# Antibody Fv variants against Clostridium acylphosphatase

Target, acylphosphatase from Clostridium: MYRIKVLINGHVQGVGFRYFVCSLASKFNLTGFVKNLDNGDVYLEAQGSKENLEEFTILLKEGNRFSTVLGVDIDKTDIIPSEHKFKMKY

Starting Fv, with heavy (HC) and light (LC) chains each numbered sequentially: VH: QVQLVQSGAEVKKPGASVKVSCKAFGYTFTRSFIHWVRQAPGQGLEWVGWILVRFGRTNYAQKFQGRVTMTRDTSISTAYMELSRLRSDDTAVYYCARQPFSLDFSYIWGQGTMVTVSS VL: DIQMTQSPSSVSASVGDRVTIACRASESIMMGLNWYQQRPGKAPQLLIYAASNLQSGVPSRFSGSGSGTDFTLTINSLQPEDFATYYCQQSFGLPTTFGGGTKLEIK

Predicted complex (target, then binder):
Amino acid sequence: MYRIKVLINGHVQGVGFRYFVCSLASKFNLTGFVKNLDNGDVYLEAQGSKENLEEFTILLKEGNRFSTVLGVDIDKTDIIPSEHKFKMKY
Amino acid sequence: QVQLVQSGAEVKKPGASVKVSCKAFGYTFTRSFIHWVRQAPGQGLEWVGWILVRFGRTNYAQKFQGRVTMTRDTSISTAYMELSRLRSDDTAVYYCARQPFSLDFSYIWGQGTMVTVSS
Amino acid sequence: DIQMTQSPSSVSASVGDRVTIACRASESIMMGLNWYQQRPGKAPQLLIYAASNLQSGVPSRFSGSGSGTDFTLTINSLQPEDFATYYCQQSFGLPTTFGGGTKLEIK
């Protein structure tokens, strides 16, 4: 069980990217959240198995149809044991 | 033109196996999930499982665990579903369906493969 | 698993009528809801994806609405070819799950 923080830069707002993230997270049984940042980046935290997180981050780097992912910064963080859902935040 | 083309109808006896193929055209095969869904005569749609094409990773509905195997061959853009130890209640039309990574892409369904299991 | 509850299970209507079909998810699926039409003996055909987006080639008398847990398919001014069975499907989570279907019959 691992938790990661991910910062995504590129053309990633206003293009359904957070929805893409939430859908992928659900498919990989991850908990956490995703939100837009004021500078145009997307920030997320995701928690789950090592294998699921690795596959999830590969697909994040590929992006959805309308996004352009230019950079992905990933850091490990402490798990949150009481978290049971993946949420879109504003 | 985006489409999925499935192998032809099969008639099998109880205890046999069937392998259905699903060939993809007109899109990047590895950027998708392929779902397998069946429909028994007069019944609704029942999910069998999926394969994440890029990694070959699979997830099966619990009732099919131990009897179903989903594979793919990326060199020919083809997915496969094999169901073993067939029973009469496995008689159904079996569909493959592509789910894109983006929810703004439409699902594409194959034409279906009728599998009949009878003694 | 995310349960999809579809209602009604059948509806009788006349050509020219307006029909609505409801689909409810047991937890939020955001916009991850598709609608299908299935004619007897045919594969399901996608009508609406991501709750409200009309699939290419689908007549504009079909529309979808909703988000979160509650979704509606609307058919305005029914045509003879619209008498079929309709299914909702959530594509947000795994496993993907389907509503029980709504059979639309001619009155």

All structures and outcomes here are computed predictions, not measurements, and real binding may differ.

## HC CDR3 and the LC loops

Step 1. The starting Fv is the first template, the best design so far, on which substitutions are made. Its HC F105 rests against target R65. Would HC F105Q make a stronger or a weaker candidate for binding?

Result: Weaker, the prediction suggests. The variant has no reliable placement on the target, so a need for the aromatic ring is only an inference. The template stays.

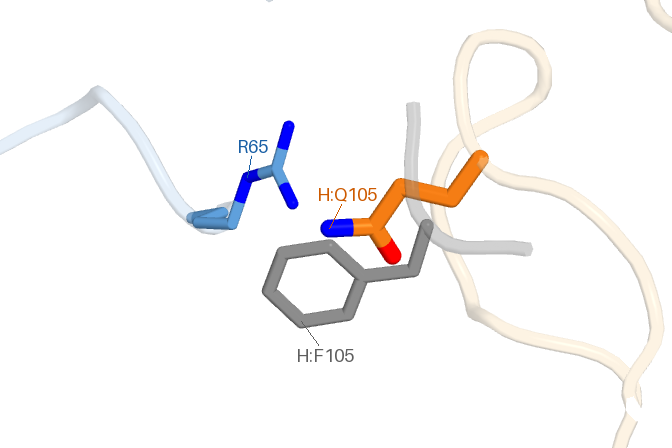
HC F105Q beside target R65, with the old side chain gray, the new one orange and the target blue. Only one of the repeated predictions is pictured each time, with dashes for its possible hydrogen bonds; the text follows the consensus of the predictions, so the two can differ.

Step 2. HC S102 touches target R65, and LC L94 touches target K27. LC F92 lies against target C22, S23 and S26 and makes a backbone hydrogen bond with K27. What do HC S102Y, LC F92Q and LC L94W together do to engagement?

Result: Weaker engagement is predicted, and none is kept. The complex is too uncertain to show new contacts, and no single substitution can be blamed.

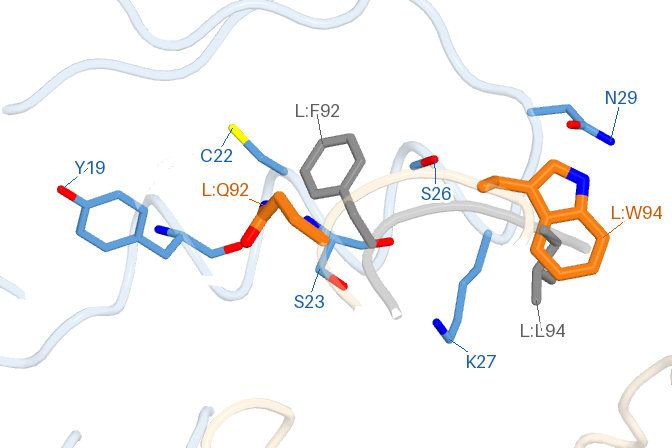
LC F92Q and L94W with target C22, S23, S26 and K27.

Step 3. LC M31 leans on target Y19. Does LC M31L raise, lower or preserve binding?

Result: It lowers predicted binding, so methionine stays. No dependable geometry emerges, but branched leucine may fit against the ring less easily than flexible methionine.

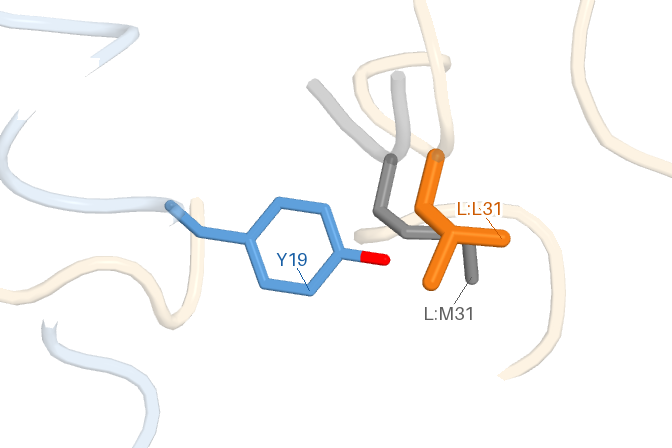
LC M31L beside target Y19.

## Charged residues of the HC loops

Step 4. HC R31 forms a salt bridge with target E62 and a hydrogen bond to the backbone of G63. Does the HC R31Y variant hold the target more tightly?

Result: Seemingly not; its predicted grip loosens, and arginine stays. Its placement is uncertain, but neutral tyrosine cannot replace the charge pair, which may explain the loss.

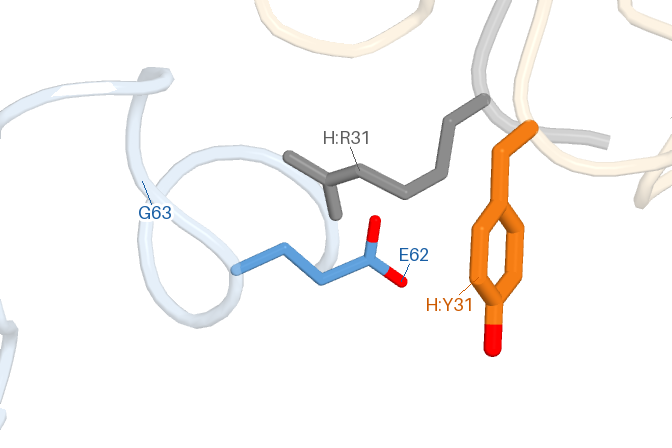
HC R31Y, overlaid on the template's pose, with target E62 and G63.

Step 5. HC D104 sits against target F66. Would HC D104Y make a stronger or a weaker candidate?

Result: Weaker, by prediction, and the template is unchanged. Pairing two aromatic rings sounds attractive, but there is no trustworthy model of this complex to explain the outcome.

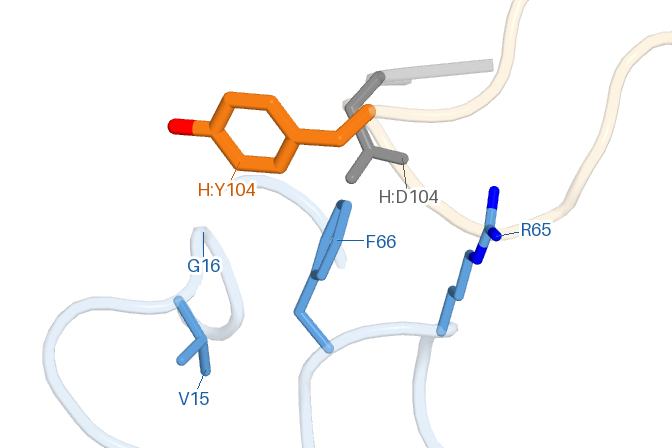
HC D104Y with target V15, G16, R65 and F66.

Step 6. HC R57 hydrogen-bonds to target N52 and forms a salt bridge with E55. LC M31 touches target Y19, while LC F92 meets target C22, S23, S26 and K27. How do HC R57Y, LC M31I and LC F92G affect engagement?

Result: Engagement is expected to weaken, so all three are dropped. The new contacts cannot be read with confidence. The lost charge, the lost LC ring or the branched isoleucine could each contribute.

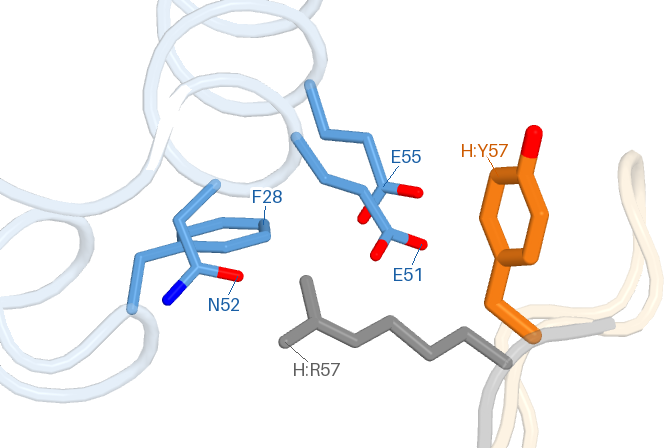
HC R57Y, overlaid on the template's pose, with target F28, E51, N52 and E55.

## LC CDR3 along the target helix

Step 7. LC S91 makes a backbone hydrogen bond with target K27. Does LC S91D raise, lower or preserve binding?

Result: It raises predicted binding, and this variant becomes the template. Aspartate keeps the backbone bond and adds a hydrogen bond to target Y19, plausibly helping because a carboxylate is a good acceptor for a tyrosine hydroxyl. Elsewhere, HC D104 gains contact with target R65, while LC F92 loses its contact with target S26 and its bond to K27.

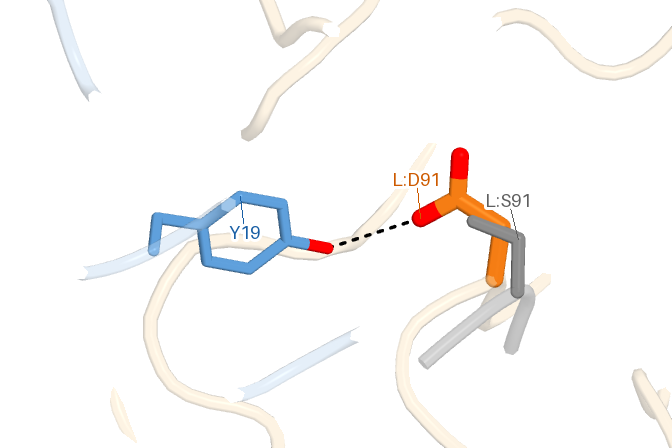
LC S91D beside target Y19.

Step 8. LC L94 lies against target K27. Does the LC L94N variant hold the target more tightly?

Result: Seemingly yes, with a large predicted gain, and it becomes the template. Asparagine touches both target S26 and K27 and makes a backbone hydrogen bond with S26. Target K27 also gains contact with HC W50 and a hydrogen bond with HC Q99, and HC F33 reaches target L59. HC L103, D104 and F105 lose contact with target Y19, F66 and R65, respectively. A compact polar residue probably suits this polar patch and lets the Fv settle differently around target K27.

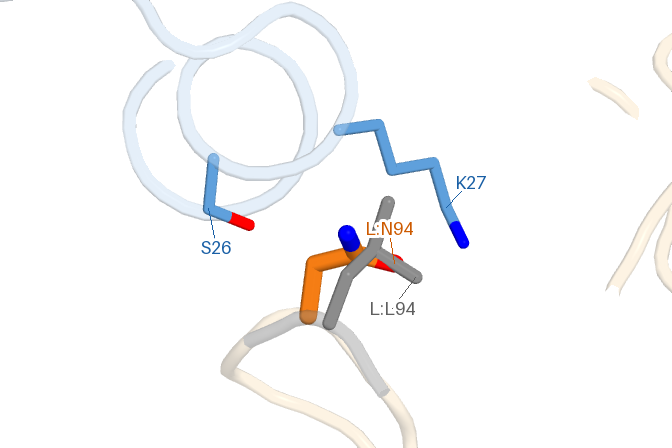
LC L94N with target S26 and K27.

## The target's hydrophobic patch and its surroundings

Step 9. HC L52 touches target F28, HC F101 touches target L59 and E62, and LC M30 touches target Y19 and M88. Would HC L52M, HC F101H and LC M30I together make a stronger or a weaker candidate?

Result: Neither; it is predicted to be about equivalent, and the template stays. HC M52 keeps target F28, HC H101 keeps only target L59, and LC I30 keeps only target M88. LC D91 gains a backbone hydrogen bond with target Y19, while LC N94 loses its bond to target S26 and HC F33 leaves target L59. Gains and losses may cancel.

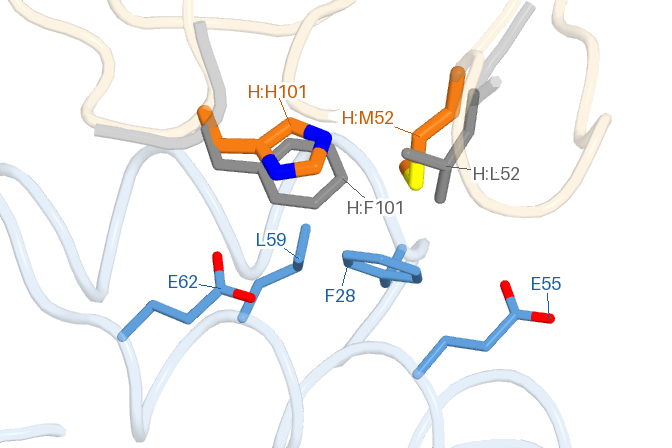
HC F101H and L52M with target F28, E55, L59 and E62.

Step 10. HC D104 touches target R65. LC F92 contacts target Y19 and C22, with a backbone hydrogen bond to S23, and LC N94 engages target S26 and K27. What follows for engagement from HC D104E, LC F92E and LC N94V?

Result: Far weaker engagement is predicted, and none is kept. HC E104 shifts to target F66, LC E92 only grazes target S26 and K27, and LC V94 retains just target K27. Some packing appears elsewhere, but the salt bridge from HC R31 to target E62 and the hydrogen bond from HC Q99 to target K27 disappear. Losing the aromatic ring and these polar links probably matters, though the substitutions cannot be judged separately.

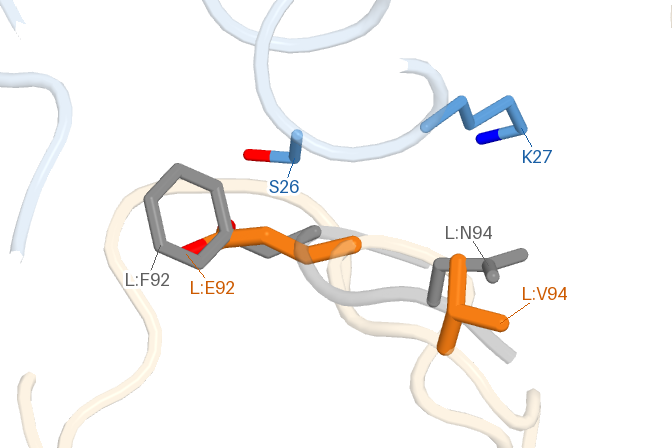
LC F92E and N94V with target S26 and K27, the template overlaid on the variant's pose.

Step 11. HC L52 rests on target F28. Does HC L52Y raise, lower or preserve binding?

Result: It lowers computed binding, so leucine stays. Tyrosine meets target L59 instead of F28. HC F33 loses target L59, while HC F101 gains target F20. Since methionine keeps the contact with target F28 in step 9, this position may suit an aliphatic chain better than a bulky ring.

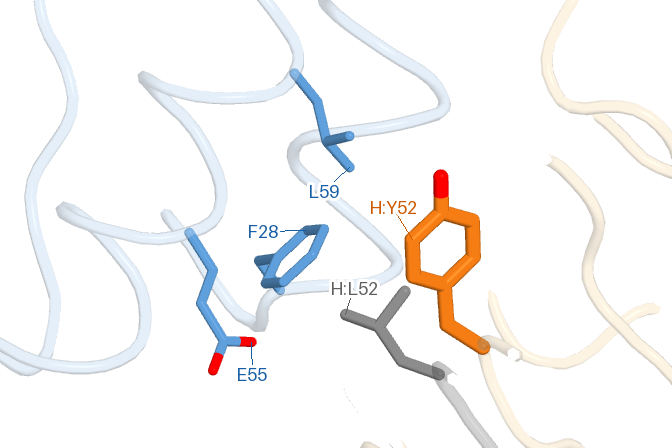
HC L52Y with target F28, E55 and L59.

Step 12. HC S102 nestles against the target loop at N64 and R65. Does the HC S102A variant hold on more tightly?

Result: Seemingly not; its modelled grip loosens greatly, and serine stays. Alanine makes no consistent target contact. HC F101 loses target E62, HC L103 loses target S23, and HC F33 trades target L59 for L24. The small polar serine may seat HC CDR3 against the loop, so that removing one hydroxyl disturbs its neighbours too.

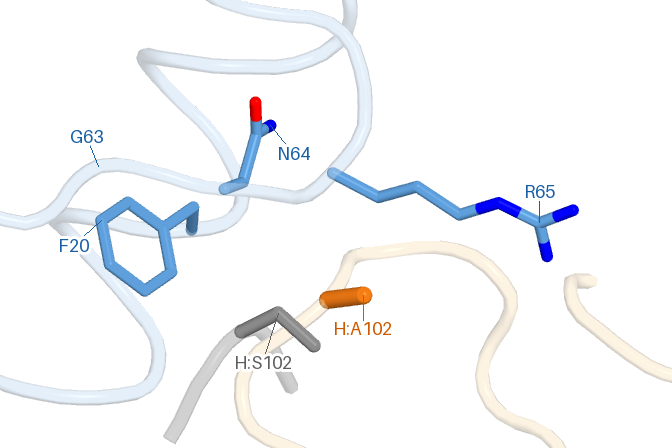
HC S102A with target F20, G63, N64 and R65.

Step 13. HC R57 touches target F28, hydrogen-bonds to N52 and forms salt bridges with E51 and E55. HC F101 lies on target L59 and E62, and LC M30 on target Y19 and M88. Would HC R57K, HC F101W and LC M30W make a stronger or a weaker candidate?

Result: Stronger, according to the prediction, and all three enter the template. Lysine keeps arginine's contacts except target E51, both tryptophans keep their predecessors' partners, and HC L52 gains target L59. The larger rings may cover the same surfaces more fully, but no substitution can take the credit alone.

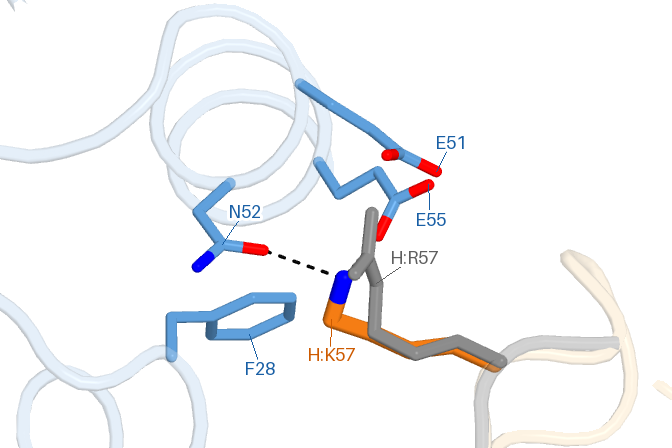
HC R57K with target F28, E51, N52 and E55.

## The LC around target Y19

Step 14. LC W30 lies across target Y19 and M88. What does LC W30N do to engagement?

Result: Little or no change is expected, and the template keeps tryptophan. Asparagine holds target Y19 but loses M88, suggesting that neither that second contact nor a large ring is essential.

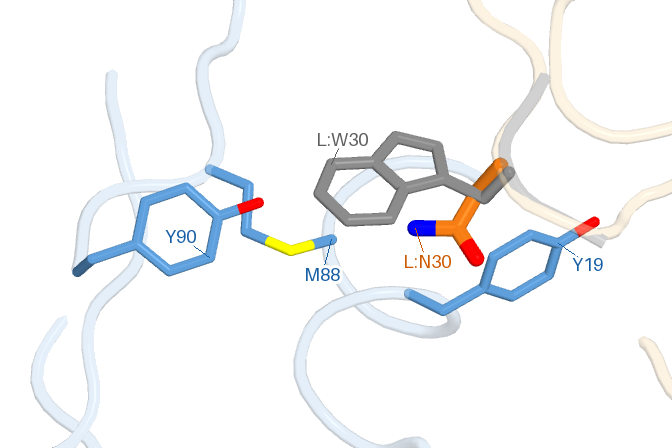
LC W30N with target Y19, M88 and Y90.

Step 15. In this template, LC D91 only brushes target Y19 and S23. Does LC D91E raise, lower or preserve binding?

Result: It roughly preserves predicted binding, and aspartate stays. Glutamate skims the same two residues, so its extra length apparently adds nothing useful.

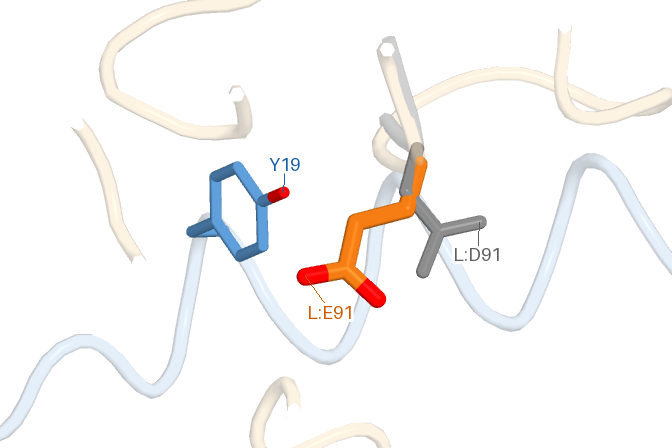
LC D91E beside target Y19.

## The whole interface

The best design carries HC R57K and F101W with LC M30W, S91D and L94N. It is predicted to be a far stronger candidate than the start, and its interface is modelled with confidence.

Its sequence: VH: QVQLVQSGAEVKKPGASVKVSCKAFGYTFTRSFIHWVRQAPGQGLEWVGWILVRFGKTNYAQKFQGRVTMTRDTSISTAYMELSRLRSDDTAVYYCARQPWSLDFSYIWGQGTMVTVSS VL: DIQMTQSPSSVSASVGDRVTIACRASESIWMGLNWYQQRPGKAPQLLIYAASNLQSGVPSRFSGSGSGTDFTLTINSLQPEDFATYYCQQDFGNPTTFGGGTKLEIK

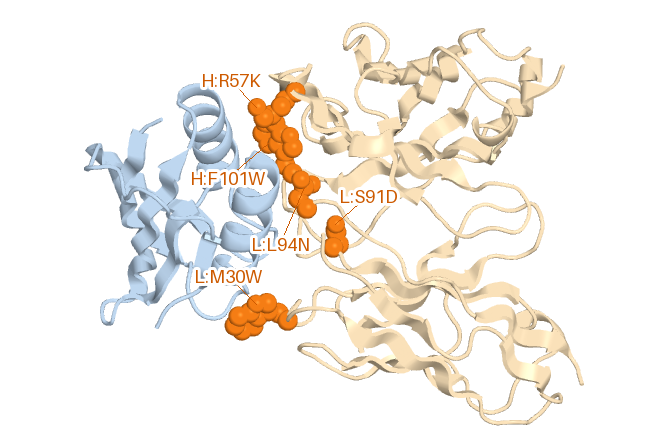
The final complex, with the target pale blue, the binder pale orange and side chains that differ from the start as orange spheres.

Along the target helix from Y19 to F28, the predictions favor a mix of hydrogen bonding and nonpolar packing. The clearest preference is for asparagine over leucine at LC 94, where it joins HC F33, W50, Q99 and L103 around target K27. Target Y19 is covered by LC M31 and the aromatic LC F92 and HC F105, although LC F92 is only ever changed alongside other residues. An acidic residue is favored at LC 91, even though its hydrogen bond to target Y19 does not persist. LC 30 tolerates either tryptophan or asparagine.

Around target F28 and L59, the predictions favor an aliphatic chain at HC 52, with aromatic rings at HC 33, 55 and 101 supplying further packing. Positive charges at HC 31 and 57 complement target E62 and E55, and a small polar serine at HC 102 suits the target loop at N64 and R65.

The predictions argue against tyrosine at HC 31, 52 or 104, glutamine at HC 105 and leucine at LC 31. Among single substitutions, they count most heavily against removing the hydroxyl of HC S102.